Side-chain replacements in a minibinder against DndE

The target is the DNA sulfur modification protein DndE from Methanomicrobia.

Target sequence: MRSSFYRLRISEKATFRLSQLKGKTGLTPNIICRIAICYSLNDPSIPNPADYDERGQEINRYSLTGEWDTFFIALVKERCIHDKLDPEEDLYDQLRAHLNRGVFGIFPQIKSLGDFRILLVHQAAGIKSGMLSEGHSHGKN

Starting binder sequence: EEEEEEASYIREFLRREGDRLSKRINSNGDKGDLSEIEAEMIRLFLKLAVLEFLEEEEDEDEDEEE

In silico complex, binder last:
Amino acid sequence: MRSSFYRLRISEKATFRLSQLKGKTGLTPNIICRIAICYSLNDPSIPNPADYDERGQEINRYSLTGEWDTFFIALVKERCIHDKLDPEEDLYDQLRAHLNRGVFGIFPQIKSLGDFRILLVHQAAGIKSGMLSEGHSHGKN
Amino acid sequence: EEEEEEASYIREFLRREGDRLSKRINSNGDKGDLSEIEAEMIRLFLKLAVLEFLEEEEDEDEDEEE
């Protein structure tokens, strides 16, 4: 059941945040969710599924992952192994937890698509520091 | 242009490495040194997202009328 799921439910708060992120950036929720999962996977701490309710939006897994399903499932399973969790039994809970945590992590930093680009360039460089000191480049806002 | 070529390269890399990782998980037995490769895959997916979805130069042709 857990390893063969087709849908997942995120928290009420993450649902609201996703809607606001869509409005602020113009990106579809699926793209935002893929980015959010990666953002959370970049965090070395183990997300706790118990922190996130399942009273929010239902998301079709294969719409969420699109062409990247093998990639995302492999990454989350590998993360489970690294975290000493079960890559089959814990897959659903961990994917859901990473998605929720990622949405909560990116939301406060994003007021526009430009903010999103800056955040992701910083994350892709593998550097946690060195983000622009805010308000210097581009003049967004 | 160069950004499309870079995105194409990253996309092929991520597809290959995702398939390899999926295969390794199914065969089991690795001893936890995959975190470096996993981190690179995550980083490059985010770079791919920037290249493919977060392009900033879309407003450039507003002044093209005569």

No experiment stands behind these structures or binding outcomes; all are computed predictions.

1. Predicted engagement of the target by the I42W variant wanes sharply. In the starting design, which is the first parent, I42 on the binder's second helix rests against target C38, L41 and L75. With tryptophan there, the binder has no reliable placement on the target. A likely reading is that this nonpolar patch accepts a compact side chain but lacks room for an indole ring. The parent keeps I42.

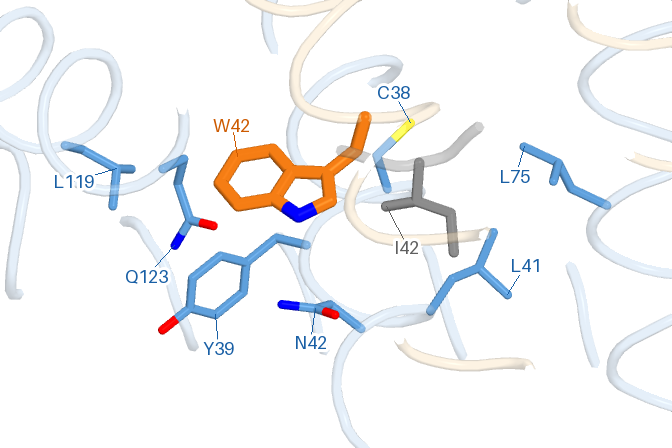
I42W, with the old side chain in gray, the new one in orange, and target residues including C38, L41 and L75 in blue. Here and below, any dashes link polar atoms that lie close in one sampled model; a bond that most other predictions lack is treated as absent in the text.

2. With E56L, the modelled binder appears to bind the target about as tightly as the parent. Position 56 lies on the binder's second helix, and neither glutamate nor leucine makes a lasting contact from it. A hydrophobic side chain generally helps only when it has a surface to bury itself against. The replacement is not carried forward.

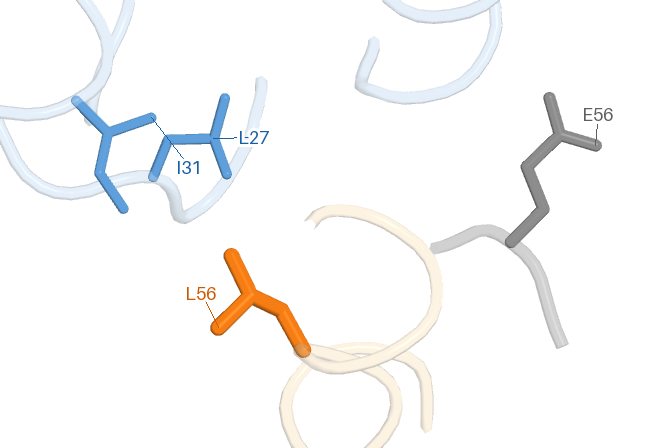
E56L near target L27 and I31, with the old binder superimposed on the new pose.

3. The D30N variant roughly keeps its predicted affinity. This binder loop residue has no persistent contact with the target as either aspartate or asparagine, so removing its negative charge seems to matter little. The parent is unchanged.

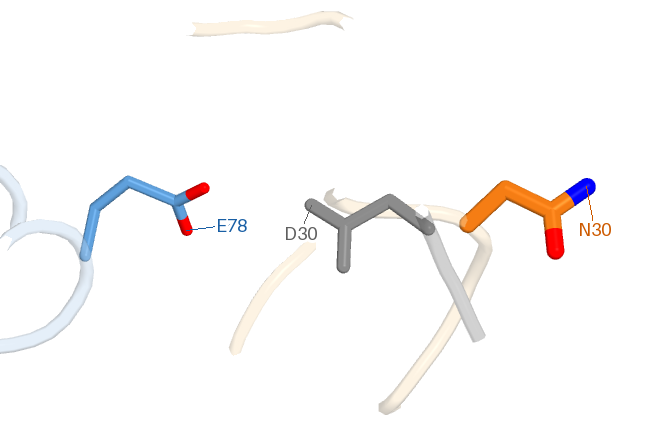
D30N, shown with target E78.

4. With E56K applied, binding is expected to stay about the same. The lysine only grazes target I31, where the glutamate had no regular partner. Acidic, nonpolar and basic side chains have now fared alike at binder position 56, which suggests that it contributes little to the interface. E56 stays.

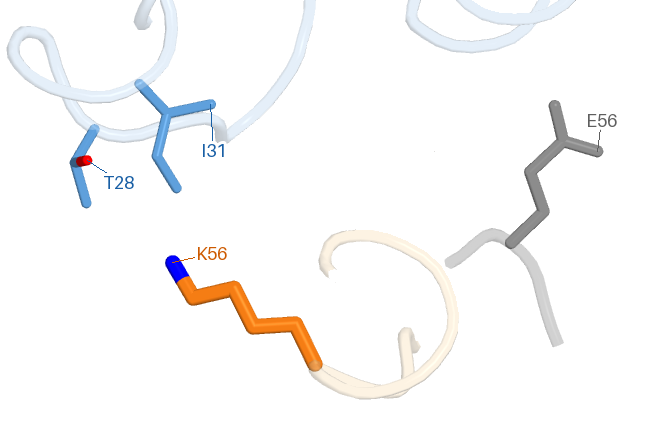
E56K near target T28 and I31, with the old binder superimposed on the new pose.

5. Computed engagement of the target by the variant carrying R11Q and L14M falls steeply. On the parent's first helix, R11 forms a salt bridge with target E67 and lies against W68, while binder L14 meets the rings of target W68 and F71. Glutamine cannot supply the charge, and methionine is more flexible than leucine, so either could loosen this end of the interface. The variant yields no trustworthy complex to tell them apart, and both are dropped.

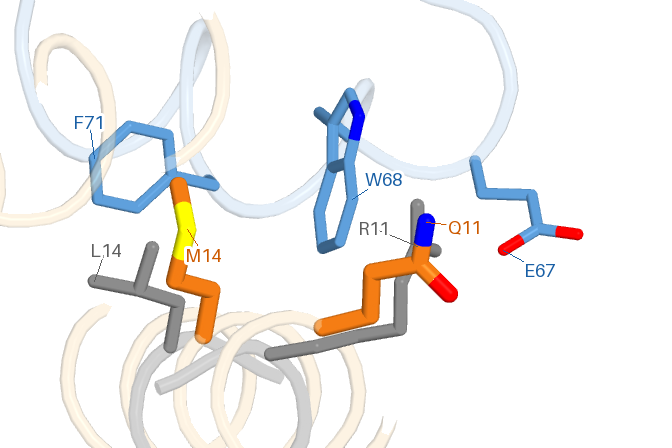
R11Q and L14M beside target E67, W68 and F71.

6. With L21P, the binder is predicted to bind far less tightly. L21, on the binder's first helix, normally nestles against target A74, L75 and E78, whereas the variant's position on the target is uncertain. Proline lacks the backbone amide hydrogen that a helix needs and has less reach than leucine, so it may both distort the helix and give up packing. The parent retains L21.

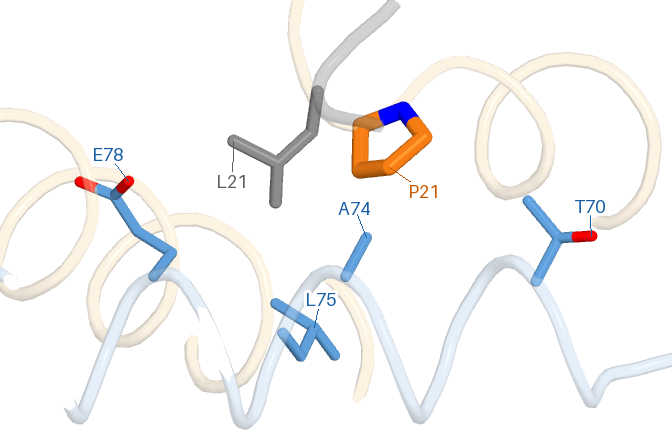
L21P overlaid on the parent's pose, with target T70, A74, L75 and E78.

7. The variant combining L21W and V50E loses much of its predicted affinity, and no dependable binding arrangement emerges. Tryptophan may be too bulky for the leucine's place against target A74, L75 and E78. On the second helix, binder V50 touches target R117, L120 and V121. Although the arginine could attract a glutamate, burying a charge against the other two would probably be costly. Either replacement could be responsible, and neither is kept.

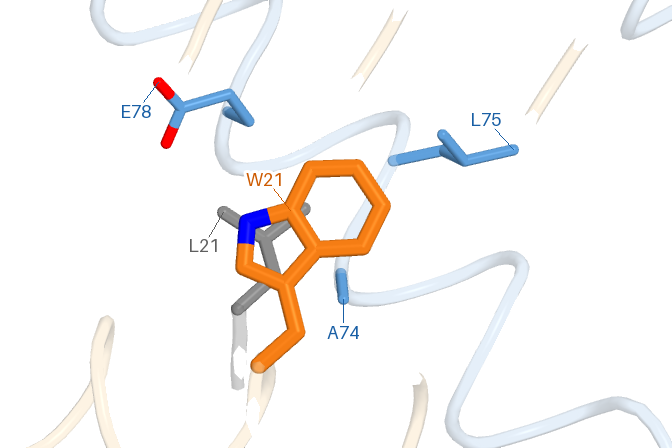
L21W beside target A74, L75 and E78.

8. With R43M and L54W applied, modelled binding is greatly reduced. Both sit on the binder's second helix, where R43 leans on target A124 and L54 fits among target L27, L113, F116, R117 and L120. The variant cannot be placed with any certainty. Crowding by the tryptophan is plausible, but the loss of the arginine may also matter, and this trial does not separate them. The parent stands.

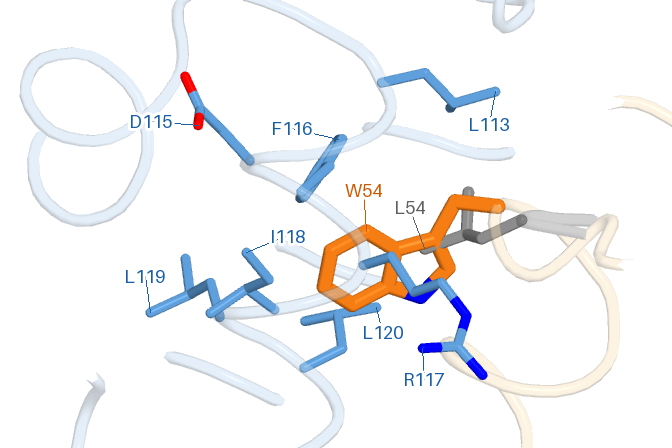
L54W overlaid on the parent's pose, with target residues including L113, F116, R117 and L120.

9. Predicted engagement of the target by the G18L variant weakens drastically. G18, on the binder's first helix, just brushes target T70, F71 and A74. Such light contact might look like a gap to fill, yet the leucine variant finds no convincing fit. Glycine probably lets the helix approach the target more closely than a large side chain would allow. G18 remains.

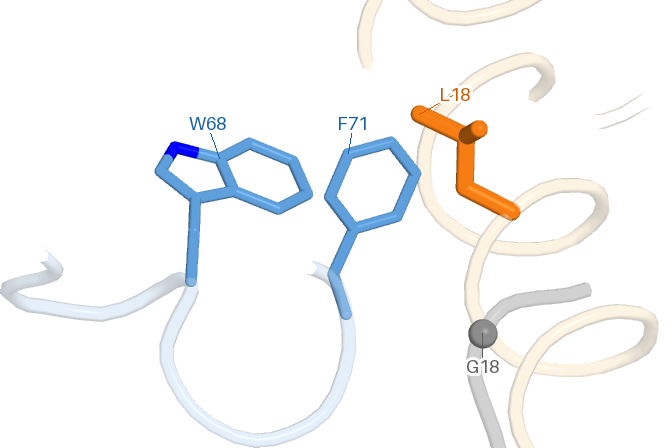
G18L overlaid on the parent's pose, with target W68 and F71.

10. With L48I and F53V, the modelled binder appears to hold the target much less tightly. On the parent's second helix, L48 contacts target W68 and F53 contacts target I31; the variant's contacts are too uncertain to read. Both new residues branch at the beta carbon, which suits a helix less well, and valine is much shorter than phenylalanine. These are possible causes only, with neither replacement tested alone. Both are discarded.

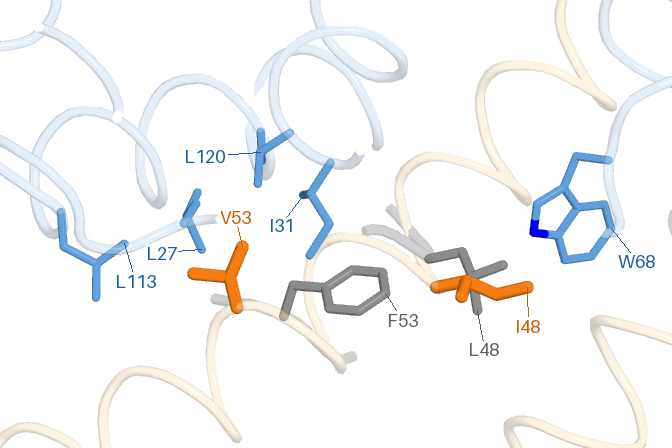
L48I and F53V, with target L27, I31, W68, L113 and L120.

11. The variant with R43E and L48W suffers a large loss of computed affinity and has no well-defined docking position. Glutamate shortens the binder side chain next to target A124 and reverses its charge, while tryptophan puts a large ring where leucine met target W68. Two aromatic rings pack well only if space and geometry allow, and they may not here. The cause cannot be assigned to one replacement, and the parent continues.

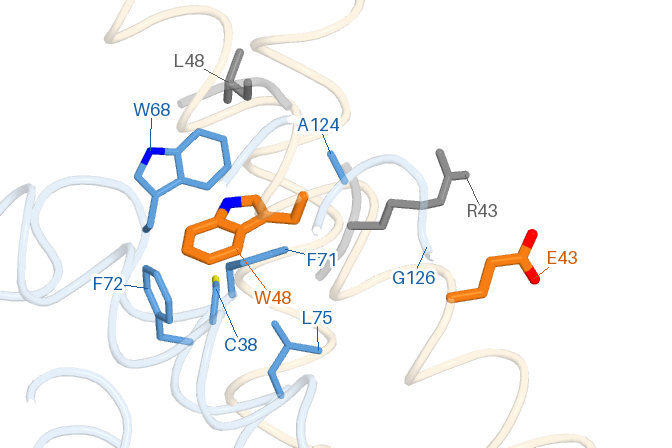
R43E and L48W overlaid on the parent's pose, with target residues including W68, F71, F72 and A124.

12. With R11L and V50Q applied, binding is predicted to be severely reduced. Leucine cannot keep binder R11's salt bridge to target E67, and glutamine brings a polar amide to where binder V50 met target L120 and V121. No credible complex results. This agrees with trials 5 and 7, although neither position has been changed on its own. Neither replacement is adopted.

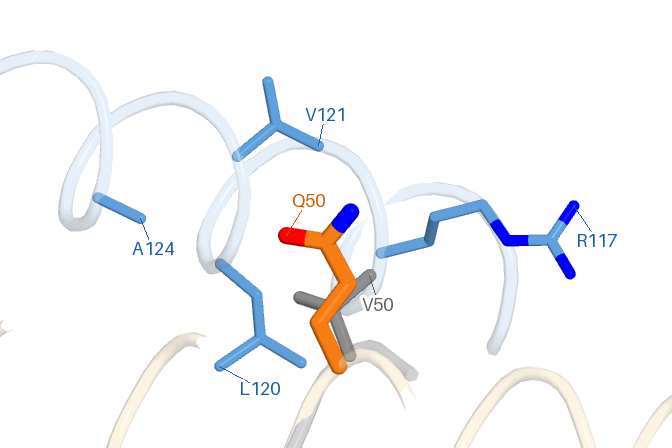
V50Q beside target R117, L120, V121 and A124.

13. Predicted engagement of the target by the L46F variant intensifies. On the binder's second helix, L46 touches target I35, C38 and Q123. Phenylalanine keeps those partners and also reaches target Y39, L120 and A124, suggesting that its flat ring fills a hollow that leucine left partly empty. Nearby, binder F45 gains contact with target I35 and binder A49 with target L120, while binder I42 loses target L75. This variant becomes the parent.

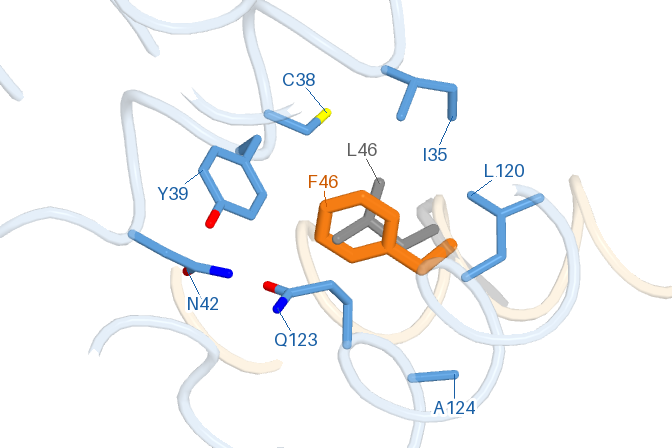
L46F among target I35, C38, Y39, L120, Q123 and A124.

14. With L21N, the binder is computed to bind far less tightly than the new parent. Asparagine still touches target A74 but gives up the leucine's contacts with target L75 and E78, and binder F45 parts from target I35. A short polar side chain seems a poor cover for this surface. Together with trials 6 and 7, this points to a preference for a medium-sized, helix-friendly hydrophobic residue. L21 is kept.

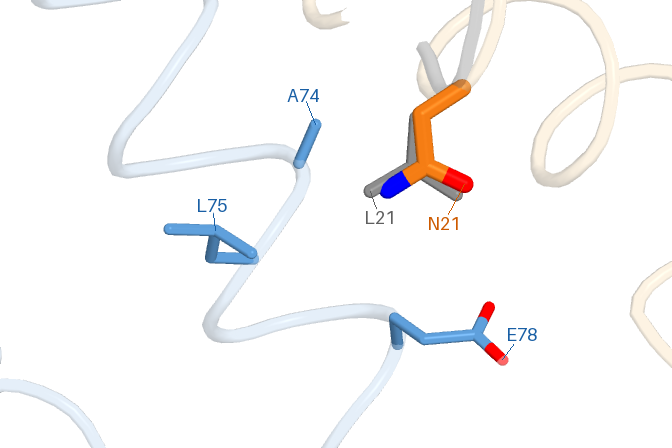
L21N beside target A74, L75 and E78.

15. The R43G variant loses predicted affinity. Arginine lies against target A124, whereas glycine only skims target A124 and I127, and binder A49 loses its contact with target L120. R43 has no salt bridge to the target, so its value may lie in the packing of its long side chain and in supporting the helix, which glycine tends to loosen. The L46F parent stays.

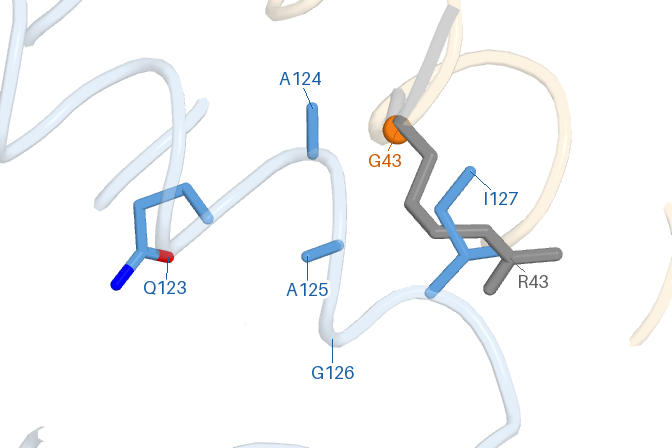
R43G beside the target stretch from Q123 to I127.

16. With E38K and F53L applied, binding is expected to be enhanced. Binder E38, early in the second helix, holds a negative charge close to target E78. Lysine preserves the packing against target L75 and E78 and turns that likely repulsion into a salt bridge. Farther along, binder F53 touched target I31, while leucine settles against target L27, F116 and L120 instead. Both changes make chemical sense, but their separate contributions are unknown. They are carried forward together.

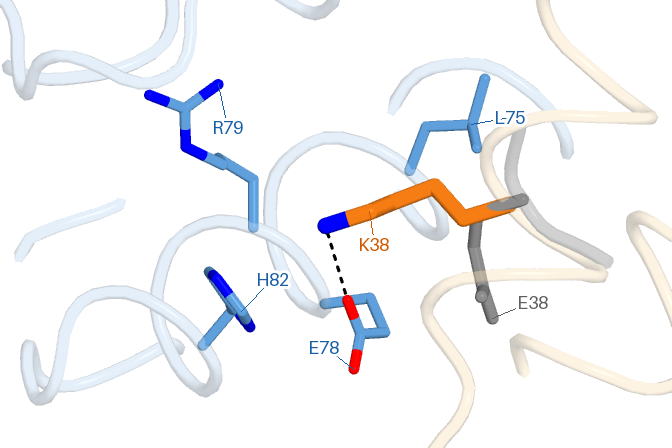
E38K beside target L75, E78, R79 and H82.

The best design overall carries E38K, L46F and F53L. It is predicted to bind better than the starting design, and its interface is modelled with confidence.

Final binder sequence: EEEEEEASYIREFLRREGDRLSKRINSNGDKGDLSEIKAEMIRLFFKLAVLELLEEEEDEDEDEEE

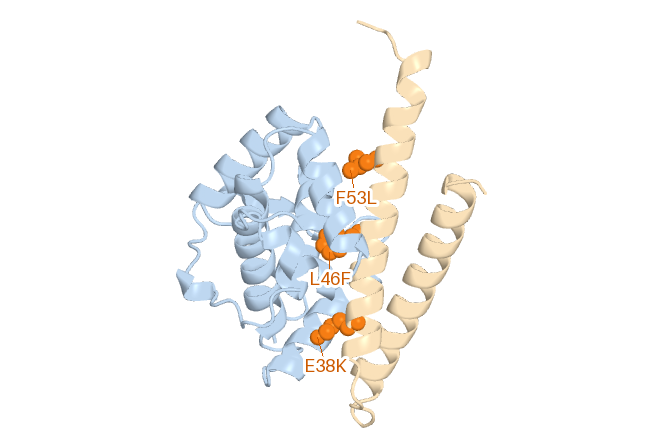
The whole final complex, with the target in pale blue, the binder in pale orange, and the side chains changed by E38K, L46F and F53L as orange spheres.

The predictions favor a binder that lays a closely fitted hydrophobic face across this target's helices. At its center, binder F45 meets target I35, C38, W68, F71 and F72, and binder F46 reaches toward target Y39 and L120; phenylalanine at 46 is the only replacement that helps on its own. Around these rings, the favored binder side chains are aliphatic: L14, L21, I25, M41, I42 and L48, then V50 and L53 near target L120. The evidence is most direct for L21 and I42, each tested alone.

At the edges, the predictions favor complementary charges. In the final model, binder R11 and R15 pair with target E67, binder K38 with target E78, and binder E57 with target R117. Binder positions 30 and 56 are indifferent to the replacements tried.

The predictions argue against leucine in place of binder G18, tryptophan at 42, proline or asparagine at 21, and glycine at 43. Less certainly, because these were tried only in pairs, they also disfavor a polar residue at binder position 50, tryptophan at 21, 48 or 54, beta-branched residues at 48 and 53, and removal of the positive charge at 11.